# Side-chain swaps in a minibinder for a DUF3795 protein

The surface this binder covers includes a short strand, a hydrophobic patch and several charged loops and helices. It belongs to a DUF3795 domain-containing protein from Phycisphaerae. All structures and binding effects here are computed, and none has been measured.

Target sequence, possibly one domain of the protein: MEPIVAKCGYRCDLCLFFEANFAGGPGPDRISEAFARYYDCQLAPEAIRPCKGCHEGAEAPDKDCRVYPCVREKGLQNCGQCPAFGCETLKTRMDVVEECLAKHPNVSEEDYRLFFGPYLSRAPLTEIHRSARD

Starting binder, 63 residues: QPKFTLSAGGVTLHAIMFFLEARHRLRKEVRRRGRAVTPEELEEVMREAYRRWMEYQRRYGPQ

Predicted complex (target, then binder):
């Protein structure tokens, strides 16, 4: 699958919740266990639903997401293209994932790839931003 | 002590990030007071984050 970069820099093509990846993924029970372990966030496995991605825009239950409306209103593809790159809204999203990862220095390669890698947007967005300034 | 489990209204990545970001912002607000956060303050943060998530689900979640 070609890379799919969300407005906030998440990799939808690698994301467990993206509809193309959901059926073949680790399953609701393992997702719930991992989010409780790594994010201190309890999820009811039976309530977990796939995502159509925010690049499709319309149905995302992220209407309260501060990133998506901002990027869309500015006519950008993602936050890396924004002159105000690193704003508080984006910083909060990046920090949440990074701070949770930092608490688990012994995370396995598999769990890193499944539960952190798709959501570690700082580096890819920084590279996009550097390129856009050229 | 209530356990806050995201369950009603469908749990998508966006709902999870809404909760995690709300909790993160609230924790930072409490820490800004210049002292260690007490267990009671952490419980308040979790309760408020859950309240905001329930409001989000009521407004935007499936029925």

Each variant alters the binder and is compared with the working design, the best so far.

## Tryptophan in place of Leu13

Q: What does tryptophan do at position 13, in the first helix?

A: It brings a large predicted loss. Leucine rests against target Tyr10, Phe17 and Tyr119. Tryptophan keeps these neighbors, hydrogen-bonds to Tyr10 and also reaches target Phe35 and Tyr39. The added contacts do not explain the loss, though the ring may be too bulky for this aromatic pocket.

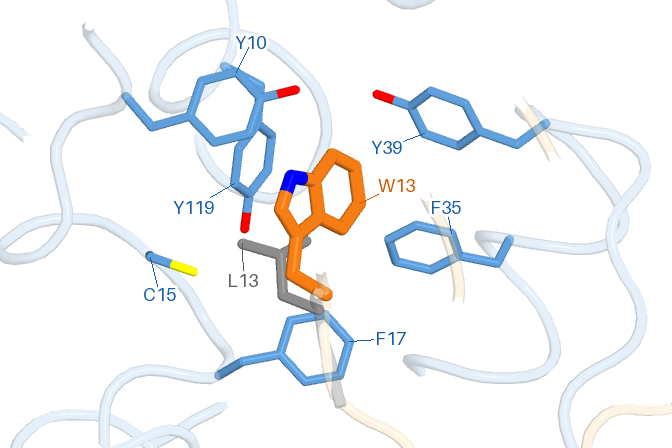
Tryptophan (orange) in place of Leu13 (gray), with target residues in blue, including Tyr10, Phe17 and Tyr119. Dashes in these pictures mark polar contacts in a single prediction; the description keeps to bonds found in a majority of the models.

## Glycine in place of Leu13, arginine in place of Tyr56

Q: How does the binder fare with a swap in each helix?

A: It scores far below the working design, with no reliable pose. Glycine removes leucine's pocket-filling side chain and tends to destabilize helices. Arginine replaces a tyrosine that touched target Asp64 and hydrogen-bonded to the backbone of target Pro61 and Asp62. Either swap could be responsible.

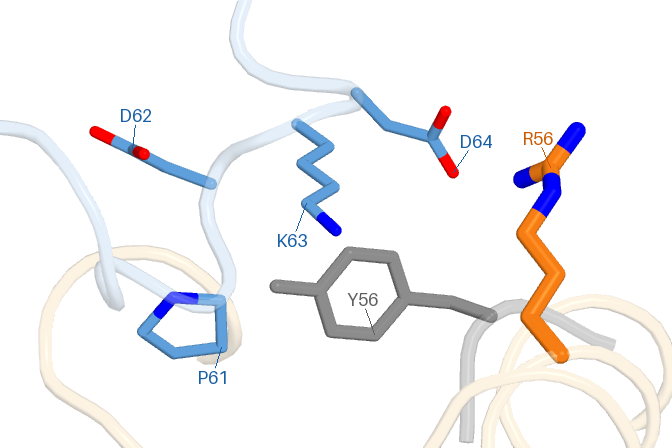
Arginine in place of Tyr56, laid onto the earlier pose beside target Pro61, Asp62, Lys63 and Asp64.

## Alanine in place of Leu20

Q: What follows from shortening this first-helix side chain?

A: The variant is predicted to bind far more weakly, and its placement is uncertain. Leu20 lies against target Tyr39, Cys41 and Val96, a hydrophobic patch that alanine's methyl group probably cannot fill.

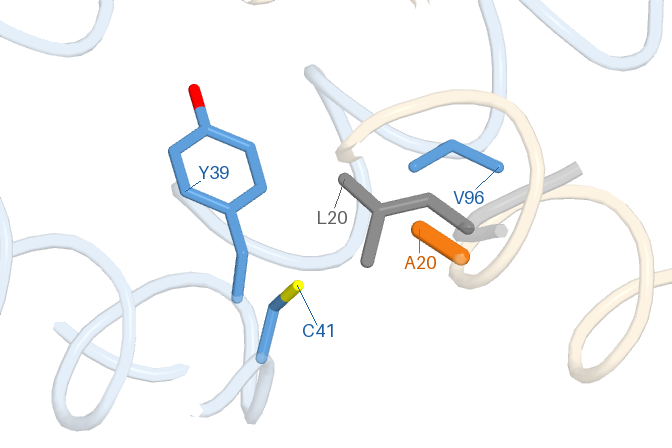
Alanine in place of Leu20, with target Tyr39, Cys41 and Val96.

## Alanine in place of Val11 and Leu13

Q: What happens when both residues become alanine?

A: The predicted loss is large, and no dependable pose emerges. Val11, in a loop, touches target Ala47 and Ile48 and makes backbone hydrogen bonds with target Ala47 and Arg49. Trimming it along with Leu13 plausibly removes too much nonpolar surface, but their shares cannot be separated.

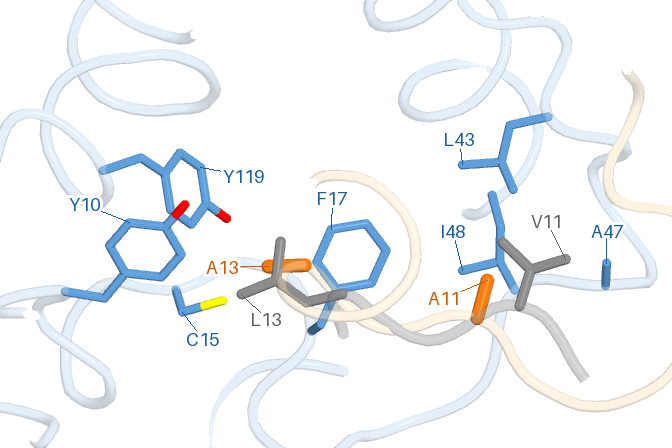
Alanine in place of Val11 and Leu13, with target residues including Tyr10, Phe17, Ala47 and Ile48.

## Aspartate in place of Gly10

Q: How does an acidic residue fare in this loop?

A: It scores below the working design. Glycine only grazes target Ala47 and Arg49, whereas aspartate forms a salt bridge with Arg49. Elsewhere, binder Thr5, His14 and Phe19 lose contacts. An exposed charge pair may be worth too little to offset that rearrangement.

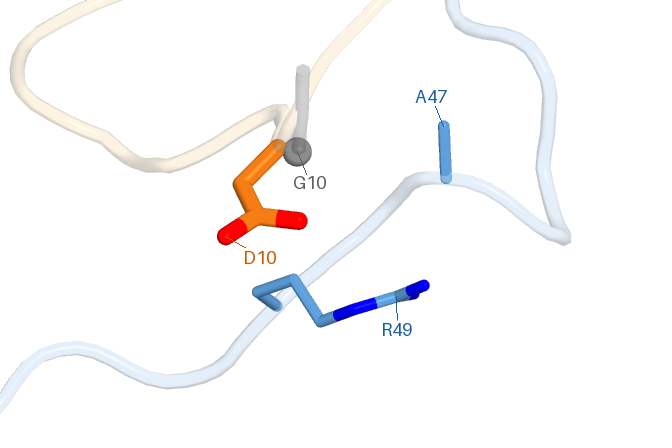
Aspartate in place of Gly10, with target Ala47 and Arg49.

## Tyrosine in place of Glu21, phenylalanine in place of Arg25

Q: What comes of exchanging these first-helix charges for rings?

A: A large predicted loss results, without a trustworthy pose. Removing Arg25 should relieve repulsion from target Arg66, but removing Glu21 gives up a salt bridge to target Arg93. The lost bridge or the added bulk near target Thr92 could be the cause.

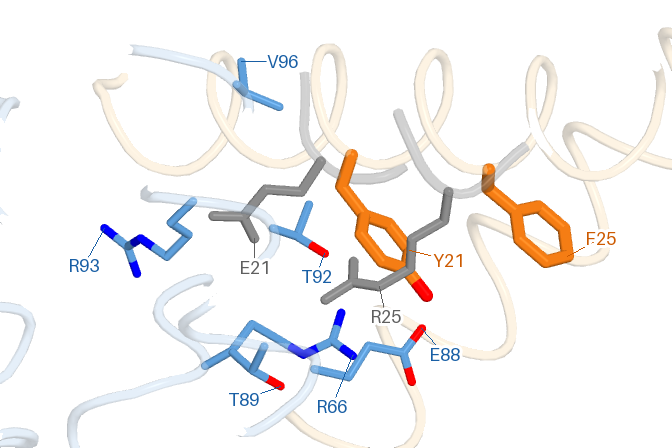
Tyrosine in place of Glu21 and phenylalanine in place of Arg25, with target residues including Arg66, Thr92 and Arg93.

## Serine in place of Glu21

Q: What does a small, neutral residue do here on its own?

A: The binder is predicted to bind more weakly. Serine hardly reaches target Thr92, Arg93 and Val96, and the salt bridge disappears. Glutamate's length and charge both seem useful. The working design is still the starting sequence.

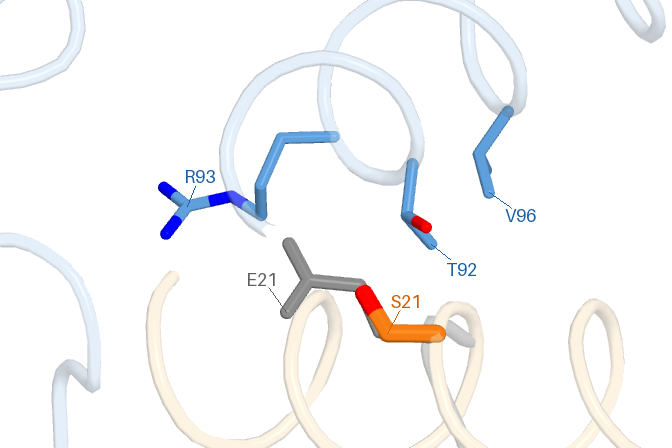
Serine in place of Glu21, with target Thr92, Arg93 and Val96.

## Phenylalanine in place of His14

Q: How does a nonpolar ring compare at this first-helix position?

A: It gives a predicted loss. Histidine touches target Pro61 and Asp62. Phenylalanine keeps Pro61 but trades Asp62 for target Cys51 and Cys65. A polar ring may suit this acidic loop better.

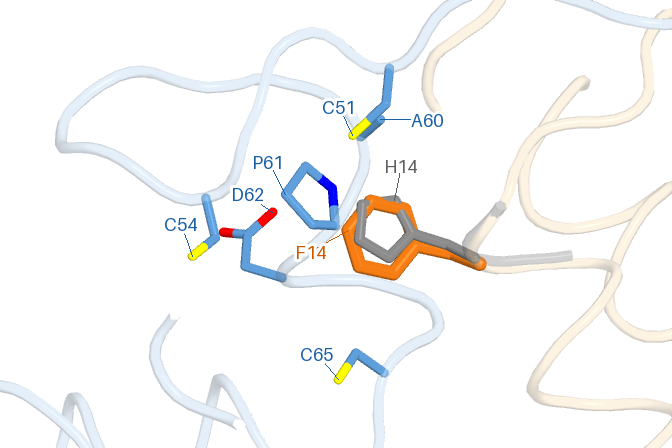
Phenylalanine in place of His14, with target residues including Cys51, Pro61, Asp62 and Cys65.

## Asparagine in place of Gln1, glutamate in place of Arg52

Q: What is the effect of a shorter first residue and a charge reversal in the second helix?

A: Together they yield a predicted gain and are carried forward. Neither original residue has a stable target contact, nor does Asn1. Glu52 forms a salt bridge with target Arg66, and binder Met17 now reaches target Arg93 and Val96. The new charge pair is a plausible cause, though neither swap is tested alone.

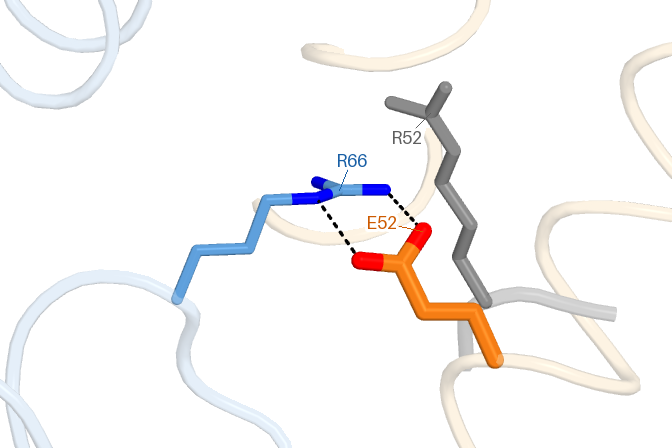
Glutamate in place of Arg52 beside target Arg66, with the old binder laid onto the new pose.

## Phenylalanine in place of His14, with Asn1 and Glu52 present

Q: How does this swap fare in the updated working design?

A: Again it scores below histidine, which now touches target Asp62 and Cys65. Phenylalanine keeps both and adds target Asp64, while binder Met17 loses target Val96 and binder Tyr56 loses target Pro69. A ring unable to hydrogen-bond may be a poor partner for these aspartates.

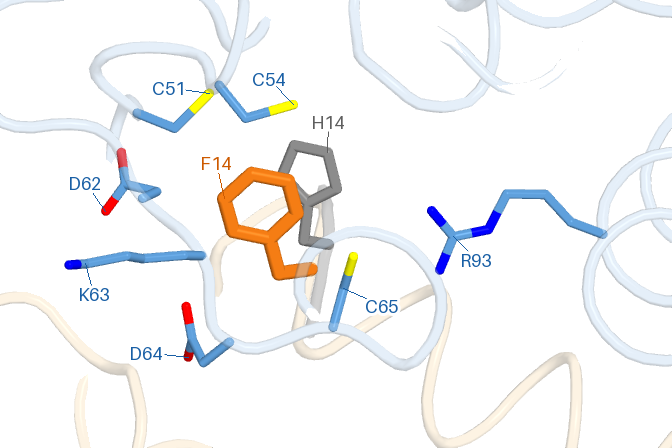
Phenylalanine in place of His14, with target residues including Asp62, Asp64 and Cys65.

## Proline in place of Gly10

Q: What does a rigid residue do in this loop?

A: The variant is predicted to bind more tightly and becomes the working design. Proline settles against target Arg49, which glycine only brushed. The binder's strand gains contacts with target Gln42 and Cys41, although binder Arg27 loses its salt bridge to target Asp40. Since aspartate also reached Arg49, the benefit may come from stiffening the loop.

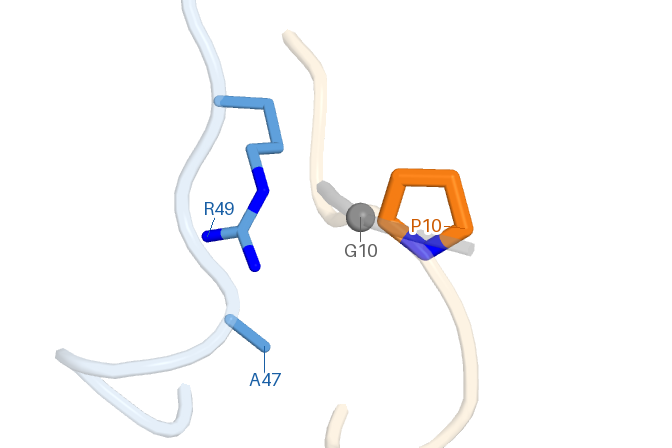
Proline in place of Gly10, with target Ala47 and Arg49.

## Glycine in place of Phe4

Q: What happens when this strand residue has no side chain?

A: There is a predicted loss. Phe4 touches target Cys41 and makes a backbone hydrogen bond with target Gln42, while glycine has only a faint contact with Gln42. Its flexibility probably loosens the pairing of the strands.

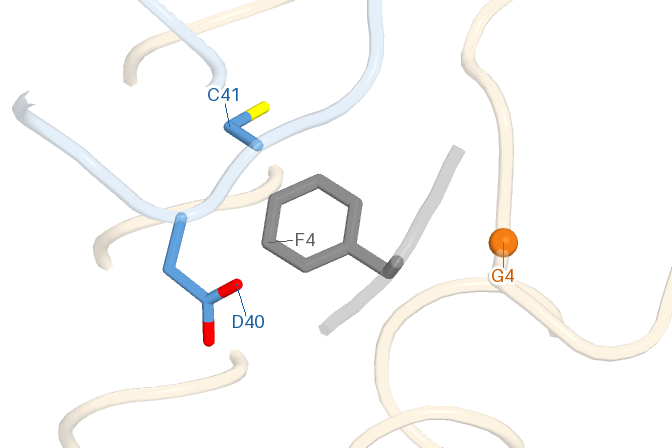
Glycine in place of Phe4, with target Asp40 and Cys41.

## Phenylalanine in place of Tyr56

Q: Does the hydroxyl group matter here?

A: Predicted binding is essentially unchanged, and tyrosine stays. In the working design it lies against target Cys65 and Arg66, without its original hydrogen bonds. Phenylalanine keeps those neighbors and adds target Asp64 and Pro69, suggesting that the ring is sufficient.

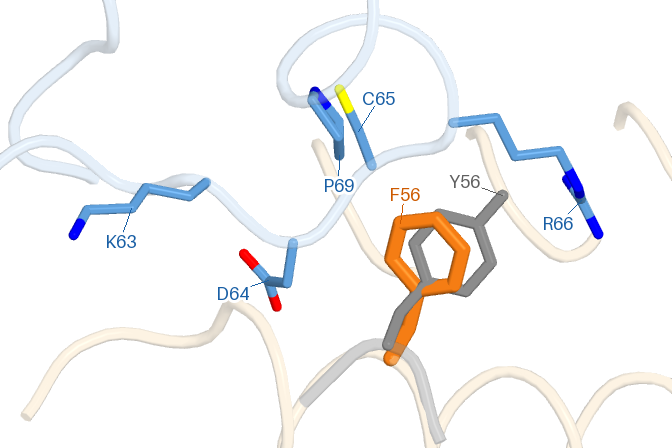
Phenylalanine in place of Tyr56, with target residues including Asp64, Cys65, Arg66 and Pro69.

## Alanine in place of Val45, arginine in place of Tyr50

Q: How do these second-helix swaps compare?

A: The pair scores above the working design and is kept. Neither position has a lasting target contact before or after, and the only addition is binder Asn1 meeting target Asp40. Contacts do little to explain the gain, but both new residues favor helices and might steady the fold.

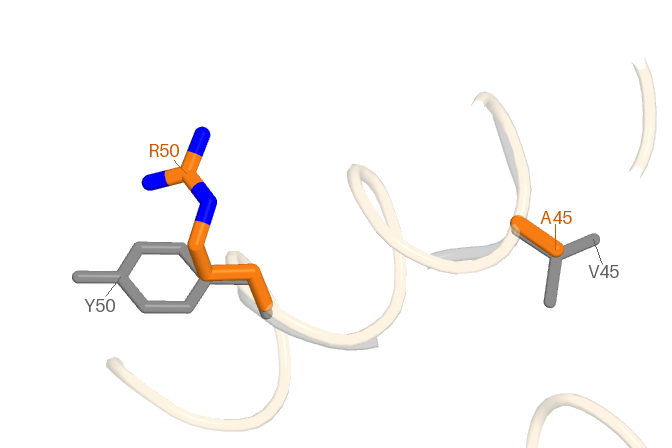
Alanine in place of Val45 and arginine in place of Tyr50, with no target residue close enough to draw.

## Lysine in place of Ala15

Q: What does a positive charge do at this first-helix position?

A: The variant scores about level and is not kept. Neither residue consistently touches the target, which may be why lysine is tolerated, even though binder Val11 and Gln57 lose contacts.

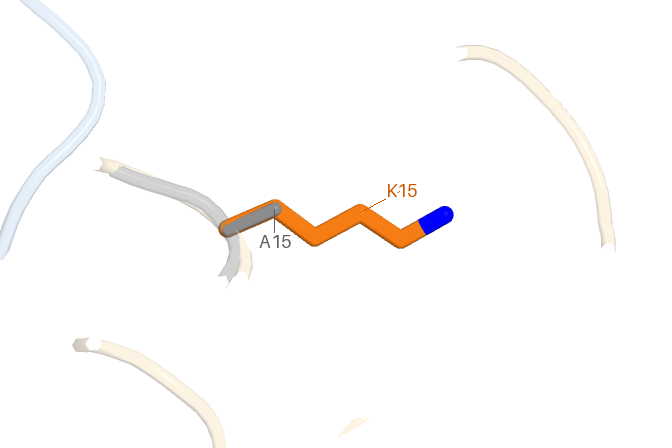
Lysine in place of Ala15, with no target residue close enough to draw.

## Leucine in place of Pro2, serine in place of Lys3

Q: What follows from altering the binder's opening loop?

A: Predicted binding stays about the same, so the working design stands. Leucine skims target Asp40 as proline did, and serine touches it as lysine did. Binder Phe4 loses a backbone hydrogen bond to that aspartate, while binder Arg23 gains contact with it. This end seems fairly tolerant.

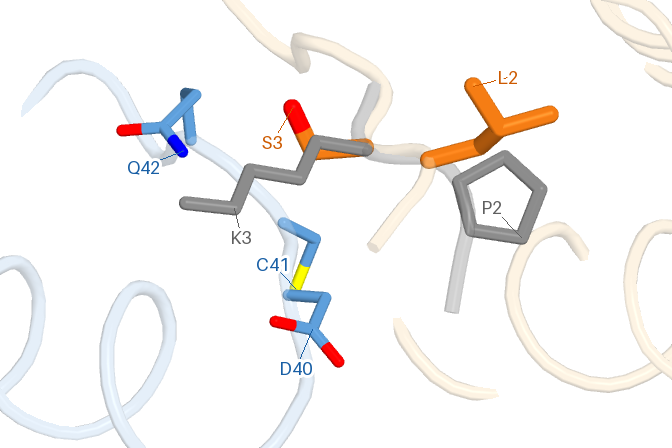
Leucine in place of Pro2 and serine in place of Lys3, with target Asp40, Cys41 and Gln42.

## The final design

The best design carries Asn1, Pro10, Ala45, Arg50 and Glu52. It scores far above the start, and its interface is predicted with confidence.

Final sequence: NPKFTLSAGPVTLHAIMFFLEARHRLRKEVRRRGRAVTPEELEEAMREARREWMEYQRRYGPQ

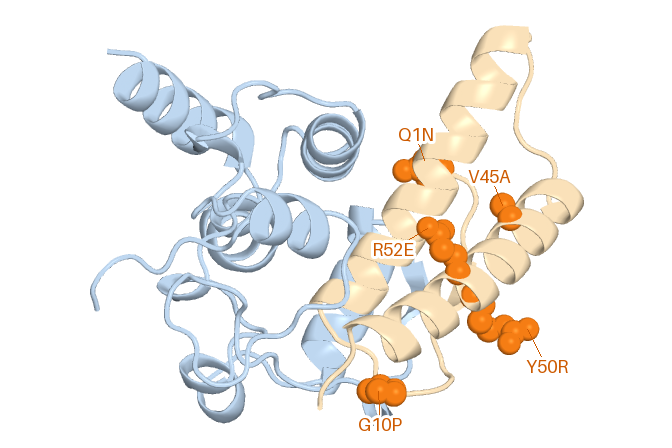
The final complex, with the target pale blue, the binder pale orange and the changed side chains as orange spheres.

## What this target wants from a binder

The predictions favor a hydrophobic center, with binder Leu13 against target Tyr10, Phe17 and Tyr119, and binder Leu20 against target Tyr39 and Val96. Binder Ile16 and Met17 add to it in the model, though neither is varied. Alongside, binder Phe4, Leu6 and Val11 pair through their backbones with the target stretch from Asp40 to Arg49, and proline is favored at binder position 10.

Around this center, the predictions favor binder Glu21 facing target Arg66 and Arg93, and probably binder Glu52 facing Arg66 as well. Histidine suits binder position 14, beside the target's acidic loop, and either tyrosine or phenylalanine serves at 56.

In the binder, they argue against tryptophan at 13, alanine at 20, glycine at 4, aspartate at 10, phenylalanine at 14 and serine at 21. Shrinking Leu13 also looks risky, although it is tried only alongside other swaps. An extra contact or salt bridge does not by itself ensure a predicted gain.